# Shaping a nanobody against a YybH family protein

The target is a YybH family protein from Bacilli, possibly a single domain of it. The site facing the nanobody combines a helix, beta strands and neighboring loops.

Target sequence: MSNKYKNLDILEDYIMRINTHDFKQVNEILTKKSLFIFTDQICSTPNEIQNYFENAWIEIRDEVYAANEVRLLFEDNHTKVYTYIYEYSGYDCNDQYVKGKGKATNVFCKIDGSWKLVHEHLSSF

Starting nanobody: QVQLVESGGGLVQVGGSLRLSCVVSGSNFDGSIVGWYRQAPGKRREMVADIFPFGKIRYAGSVKGRFTISRDNAKKTSYLQMNNVKPEDTGVYYCRLVSIGFYWGQGTQVTVSS

Here is the predicted structure of the unmutated complex.
Amino acid sequence: MSNKYKNLDILEDYIMRINTHDFKQVNEILTKKSLFIFTDQICSTPNEIQNYFENAWIEIRDEVYAANEVRLLFEDNHTKVYTYIYEYSGYDCNDQYVKGKGKATNVFCKIDGSWKLVHEHLSSF
Amino acid sequence: QVQLVESGGGLVQVGGSLRLSCVVSGSNFDGSIVGWYRQAPGKRREMVADIFPFGKIRYAGSVKGRFTISRDNAKKTSYLQMNNVKPEDTGVYYCRLVSIGFYWGQGTQVTVSS
Repeated sequence: MSNKYKNLDILEDYIMRINTHDFKQVNEILTKKSLFIFTDQICSTPNEIQNYFENAWIEIRDEVYAANEVRLLFEDNHTKVYTYIYEYSGYDCNDQYVKGKGKATNVFCKIDGSWKLVHEHLSSF
Repeated sequence: QVQLVESGGGLVQVGGSLRLSCVVSGSNFDGSIVGWYRQAPGKRREMVADIFPFGKIRYAGSVKGRFTISRDNAKKTSYLQMNNVKPEDTGVYYCRLVSIGFYWGQGTQVTVSS
């Protein structure tokens, strides 16, 4: 992953990992304490986070996920805080094209020389 | 700076074929989703096809079996092969790149005539 995407910003890296639809890729940039507050539940363990992502990919087949209106709110040598409008599209269980959007906050921390996503908070409009 | 340049549009007869190209610069093309969208007069822009970096492809139902999307990572180019075209395929075709967000080309006109 790193050699193919050399010099990739951590938010862009995260979005690309989501779009693999393979939780192993997303898990590489998480920690055991990463906390996700999704619009409909809070996931605070690796197993809960994995189940949420995998269920989402089942419910929205061939999902394309993007971050628009990205704002870097804070950055230092060990922390980056982003807000953005997330957007997704794909196919529901009836093969109908569906799409949606919401608001996101991501907190990334540099831990043991690697950037990790420690927190995601999603909210609806 | 990300730039997308479409080419290959033009006039094509019903039942004919046309190949569109999109050359991408200023981005991590290999890790991005590349796609084609179209807009007919008076209609909303609609998805035609997307190709994921690992090879998964999605098509709109209206073009499945007739259109083929592909990518050449060495040339940073995506292609849309349009076969057996129909009058409803007329419109402006836009290339789209998904990395962090969406990036759009200027569009190329496709006109299907009888």

Every structure and outcome described here is computed, and none is measured. Residues are numbered sequentially along each chain, without an antibody numbering scheme. Each design is compared with the working design, the best one so far.

## Ile100→Ala

Q: Binder Ile100, in CDR3, rests against target Glu12 and shares a backbone hydrogen bond with target Ala67. What does Ile100→Ala do?

A: The modelled interaction gets much stronger, and this becomes the working design. Alanine keeps both contacts, while binder Ser99 gains a hydrogen bond to target Glu12, and binder Val98 and Phe54 reach target Ala66 and Lys4, respectively. A smaller side chain probably lets the loop settle closer.

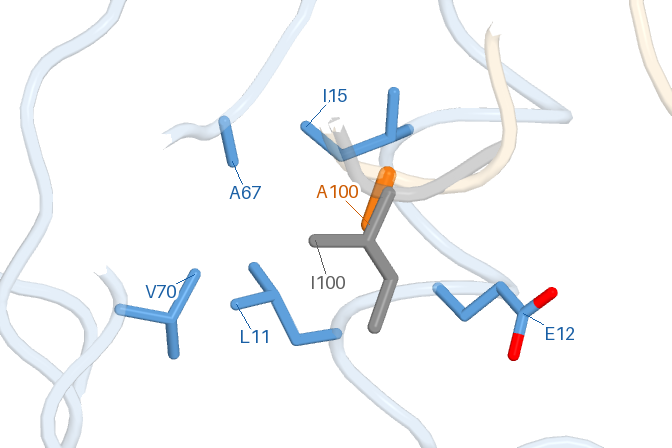
Ile100→Ala, with the old side chain gray, the new one orange, and target residues including Glu12 and Ala67 blue. Dashes in these pictures mark polar contacts in a single prediction; the text follows the consensus of the predictions, so the two can differ.

## Arg58→Ser

Q: In CDR2, binder Arg58 hydrogen-bonds to target Ser89 and the Asp62 backbone, and lies against Asp62, Val64 and Tyr91. How does Arg58→Ser fare?

A: It strengthens the modelled interaction and is carried forward. Serine touches only target Asp62, hydrogen-bonding to it. Binder Tyr59 and Ser99 lose their hydrogen bonds to the target, so one well-placed hydroxyl may be worth more than the wider network.

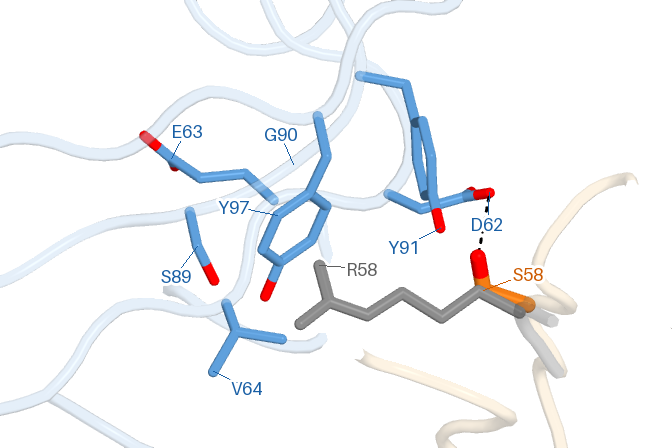
Arg58→Ser beside target Asp62, Val64, Ser89 and Tyr91.

## Gly101→Arg

Q: Binder Gly101, in CDR3, pairs its backbone with that of target Ala67. What follows from Gly101→Arg?

A: The modelled interaction gets weaker, so glycine stays. Arginine only grazes target Ala66, Ala67 and Val70. The pairing disappears, as does the backbone hydrogen bond from binder Phe102 to target Asn68, suggesting that a side chain here displaces the loop.

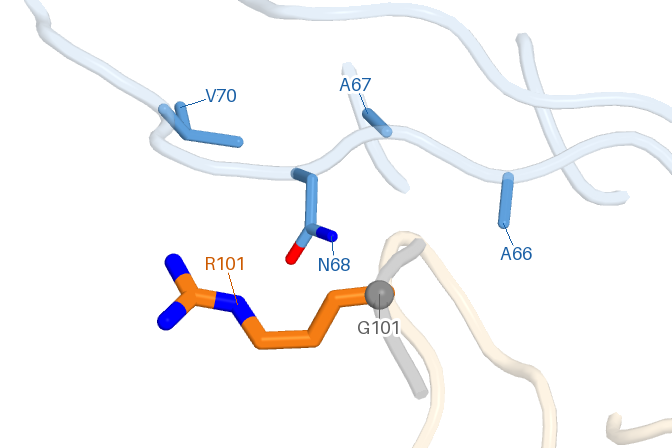
Gly101→Arg near target Ala66, Ala67, Asn68 and Val70.

## Ser58→Val

Q: Binder Ser58 hydrogen-bonds to target Asp62. What is the effect of Ser58→Val?

A: This substitution weakens the modelled interaction and is dropped. Valine still touches target Asp62 but has no hydroxyl to offer it, which likely explains the loss.

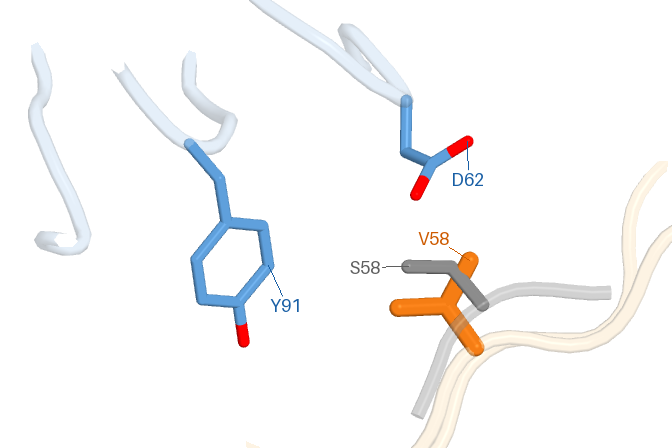
Ser58→Val with target Asp62 and Tyr91.

## Phe52→Tyr

Q: The ring of binder Phe52, in CDR2, sits among target His21, Asp62, Glu63 and Val64. What happens with Phe52→Tyr?

A: The modelled interaction becomes much weaker, and phenylalanine stays. Tyrosine keeps target His21 but trades the other packing for hydrogen bonds to the Asp62 and Glu63 backbone. Accommodating the hydroxyl may push the ring out of a snug fit.

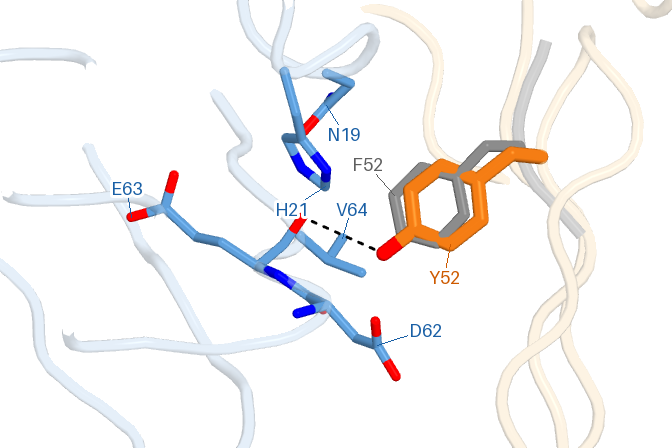
Phe52→Tyr among target His21, Asp62, Glu63 and Val64.

## Ala100→Asn

Q: Binder Ala100 touches target Glu12 and pairs with the Ala67 backbone. How does Ala100→Asn compare?

A: A weaker modelled interaction results, so alanine remains. Asparagine makes the same contacts, leaving the difference unexplained by them, though both it and isoleucine may be too large here.

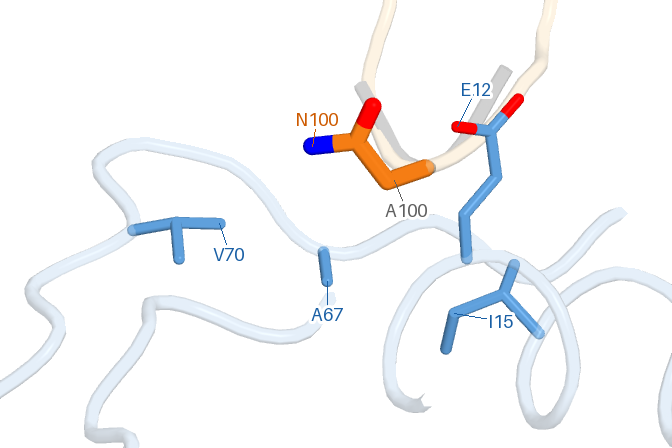
Ala100→Asn beside target Glu12, Ile15, Ala67 and Val70.

## Tyr59→Asn

Q: Binder Tyr59, in CDR2, now only brushes target Tyr91. What comes of Tyr59→Asn?

A: The modelled interaction is about the same, and the working design keeps tyrosine. Asparagine also brushes target Tyr91, and binder Phe54 picks up target Met1. The side chain at position 59 seems to contribute little.

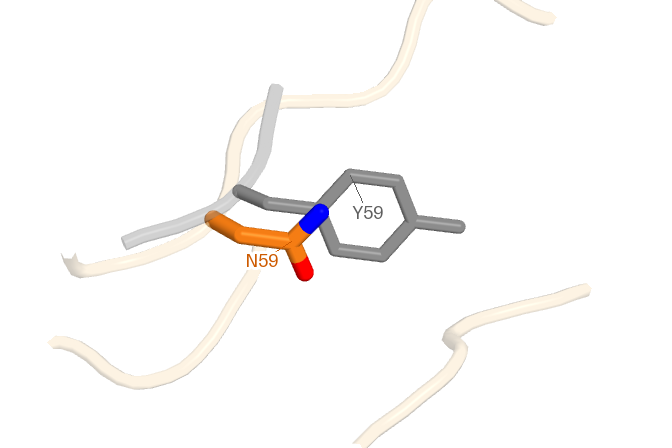
Tyr59→Asn, with no target residue close enough to draw.

## Gly31→Asn

Q: In CDR1, binder Gly31 makes glancing contact with target Tyr5 and Met16. What does Gly31→Asn do?

A: The modelled interaction holds roughly steady, so the substitution is not kept. Asparagine hydrogen-bonds to the target Lys4 backbone and meets Leu8 and Met16. Binder Pro53 also gains target Met16, while binder Val98 loses target Val64. The gains may be offset by the cost of partly burying a polar amide.

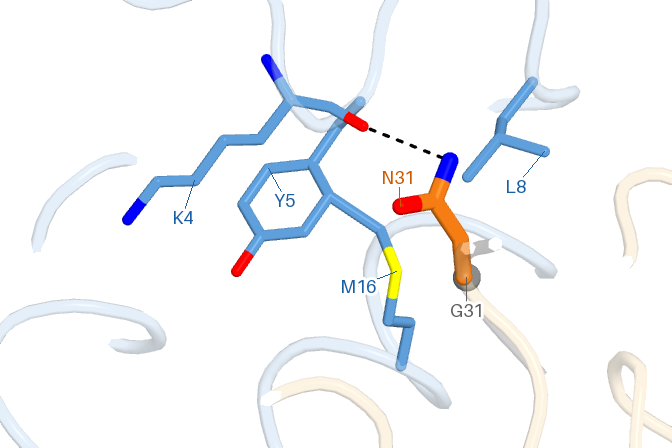
Gly31→Asn near target Lys4, Tyr5, Leu8 and Met16.

## Phe52→Leu

Q: Binder Phe52 lies against target His21 and the stretch from Asp62 to Val64. How does Phe52→Leu fare?

A: The modelled interaction weakens sharply, and the design is set aside. No reliable binding arrangement emerges, so leucine's contacts are unknown. Hydrophobicity alone apparently cannot replace the flat ring.

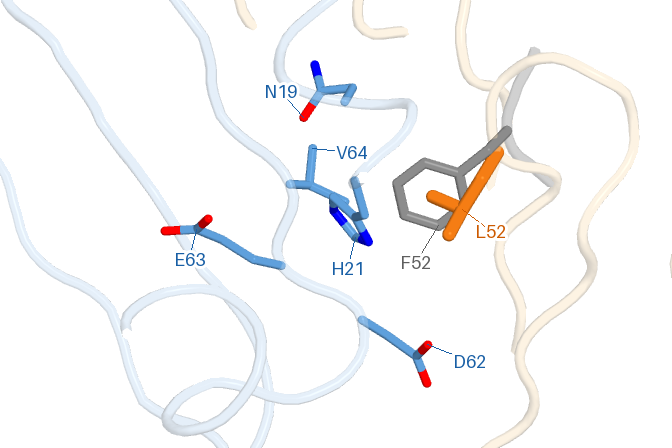
Phe52→Leu with target Asn19, His21, Asp62, Glu63 and Val64.

## Lys56→Tyr

Q: Binder Lys56, in CDR2, hydrogen-bonds to target His21. What follows from Lys56→Tyr?

A: The result is a much weaker modelled interaction, so lysine stays. The nanobody can no longer be placed with confidence. A rigid ring may be unable to reproduce the bond made by lysine's flexible tip.

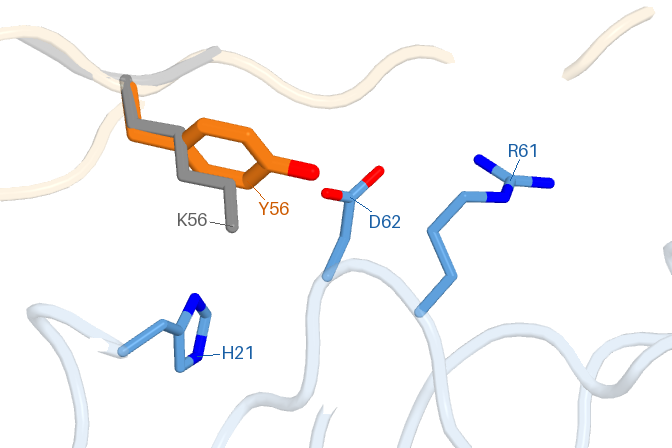
Lys56→Tyr, laid onto the earlier design's pose, near target His21, Arg61 and Asp62.

## Ser58→Phe

Q: Binder Ser58 sits against target Asp62 and hydrogen-bonds to it. What happens with Ser58→Phe?

A: It makes the modelled interaction much weaker and is discarded. The predicted complex is too uncertain to read contacts from. Like valine, phenylalanine lacks a hydroxyl, and its bulk probably adds crowding.

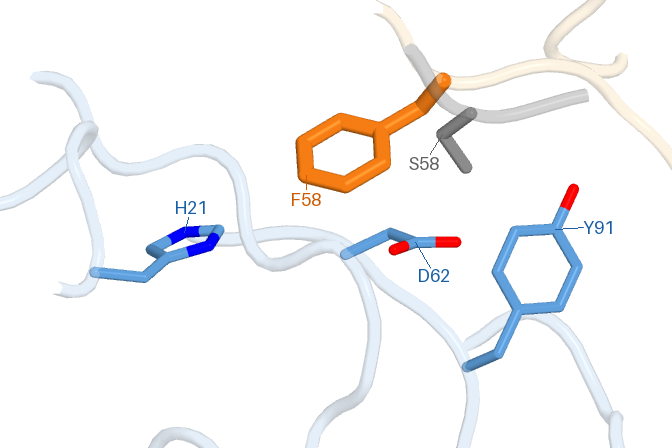
Ser58→Phe with target His21, Asp62 and Tyr91.

## Lys56→Asn

Q: Binder Lys56 reaches target His21 with a hydrogen bond. How does Lys56→Asn compare?

A: The modelled interaction gets weaker, leaving lysine in place. Asparagine makes no consistent target contact, although binder Asn28 gains a hydrogen bond to the target Lys4 backbone. Together with the tyrosine result, this suggests that position 56 needs both reach and flexibility.

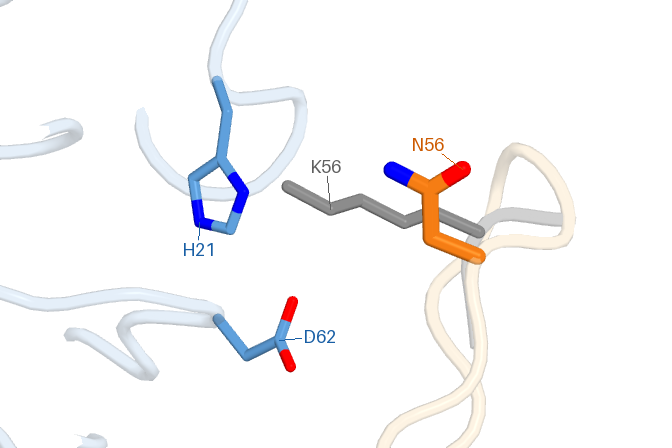
Lys56→Asn near target His21 and Asp62.

## Gly31→Tyr

Q: Binder Gly31 scarcely meets target Tyr5 and Met16. What is the effect of Gly31→Tyr?

A: The modelled interaction grows stronger, and this becomes the working design. Tyrosine lies against target Tyr5 and Leu8. Binder Phe54 gains target Met16, while binder Val98 loses target Val64. An aromatic ring plausibly suits this largely nonpolar patch better than asparagine's amide does.

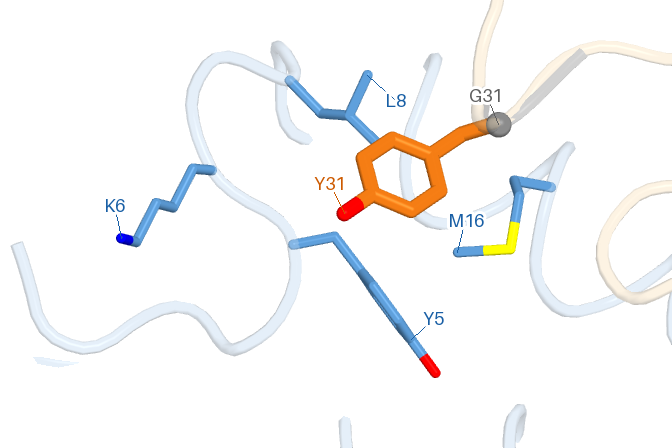
Gly31→Tyr beside target Tyr5, Lys6, Leu8 and Met16.

## Arg96→Trp

Q: Binder Arg96, at the base of CDR3, just grazes target Val64. What does Arg96→Trp do?

A: It greatly weakens the modelled interaction, so arginine stays. Tryptophan presses against target Val64, but binder Phe52 loses target Glu63 and binder Phe102 loses target Glu87. The bulky ring may disturb the seating of both loops.

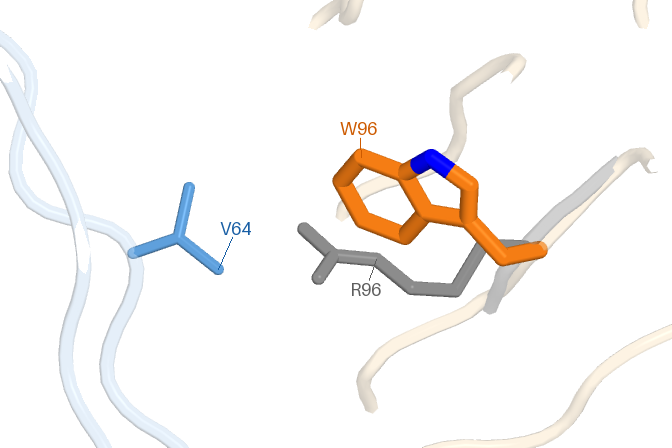
Arg96→Trp next to target Val64.

## Phe102→Leu

Q: In CDR3, binder Phe102 covers target Ala66, Asn68 and Glu87, and its backbone hydrogen-bonds to Asn68. What comes of Phe102→Leu?

A: The modelled interaction weakens, and phenylalanine is retained. Leucine keeps everything except target Glu87, which probably takes the longer ring to reach. New contacts from binder Tyr37 to target Tyr97 and from binder Val98 to target Val64 do not compensate.

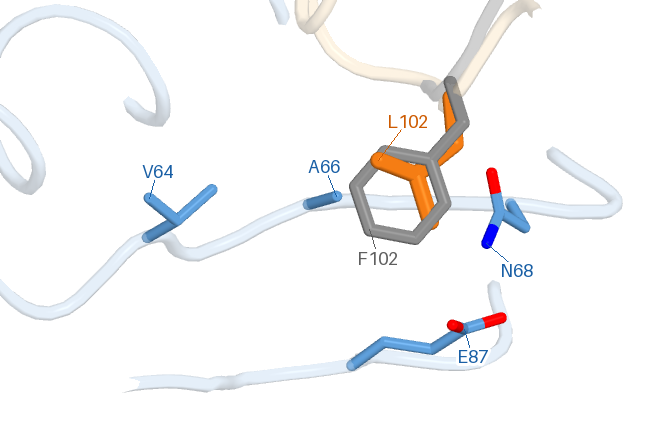
Phe102→Leu among target Val64, Ala66, Asn68 and Glu87.

## Gly101→Tyr

Q: Binder Gly101 shares a backbone hydrogen bond with target Ala67. How does Gly101→Tyr fare?

A: The modelled interaction is far weaker, and glycine again stays. Tyrosine rests on target Ala67 and Val70, but the backbone bond is gone, and contacts shift as far away as binder Tyr31, Phe52 and Phe54. As with arginine, a side chain seems to obstruct the backbone pairing.

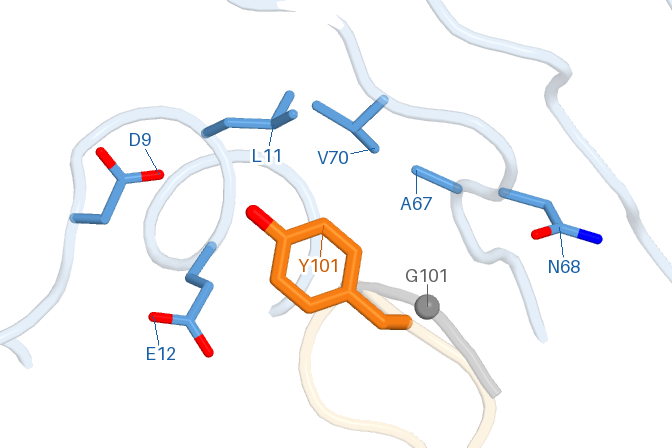
Gly101→Tyr near target Glu12, Ala67, Asn68 and Val70.

## Pro53→Leu

Q: Binder Pro53, in CDR2, leans on target Met16. What happens with Pro53→Leu?

A: The modelled interaction gets much weaker, so proline remains. Leucine still touches target Met16, and binder Tyr37 gains a hydrogen bond to target Tyr97. However, binder Asn28, Phe52 and Phe54 lose target Leu8, Asn19 and Tyr5, respectively. Proline's rigidity probably holds the neighboring rings in position.

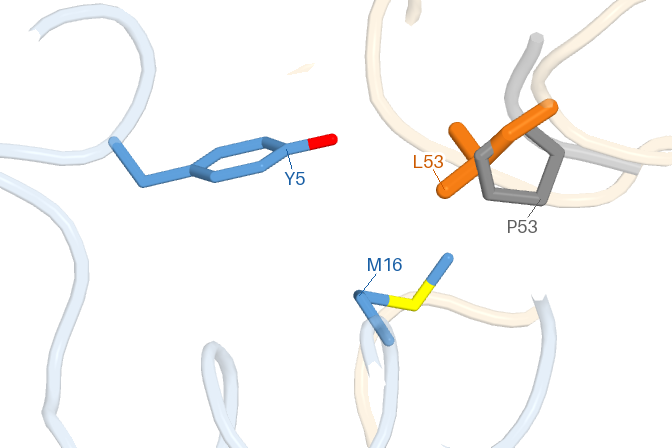
Pro53→Leu beside target Tyr5 and Met16.

## Ile100→Ala + Arg58→Ser + Gly31→Tyr

The best design overall carries these three substitutions. Its modelled interaction is much stronger than that of the starting nanobody, and its interface is predicted with confidence.

Final nanobody: QVQLVESGGGLVQVGGSLRLSCVVSGSNFDYSIVGWYRQAPGKRREMVADIFPFGKISYAGSVKGRFTISRDNAKKTSYLQMNNVKPEDTGVYYCRLVSAGFYWGQGTQVTVSS

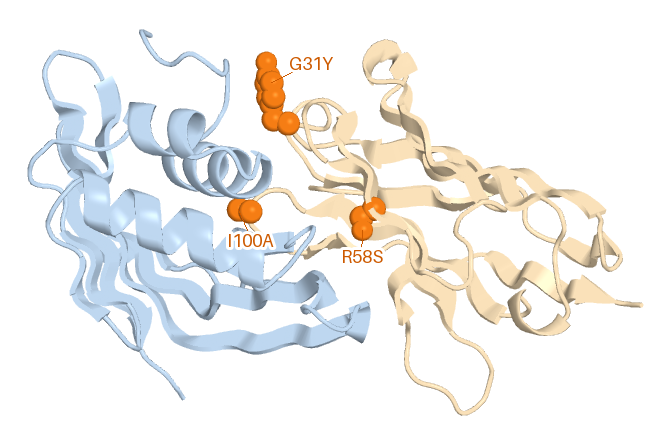
The whole final complex, with the target pale blue, the binder pale orange, and the side chains that differ from the start as orange spheres.

## What this target wants from a binder

In CDR3, the predictions favor close backbone pairing with target Ala67, supported by a small alanine at binder position 100 and glycine at 101. They also favor an aromatic ring at 102, spanning target Ala66, Asn68 and Glu87.

In CDR2, they favor phenylalanine at 52 between target His21 and Val64, rigid proline at 53, a long, flexible donor at 56 for target His21, and a small hydroxyl side chain at 58 for target Asp62. In CDR1, they favor tyrosine at 31 against target Tyr5 and Leu8.

They disfavor side chains at binder position 101, bulk at 58 or 100, tryptophan at 96, and even conservative replacements of Phe52. Added contacts tend not to help when they come at the cost of backbone pairing or existing ring packing.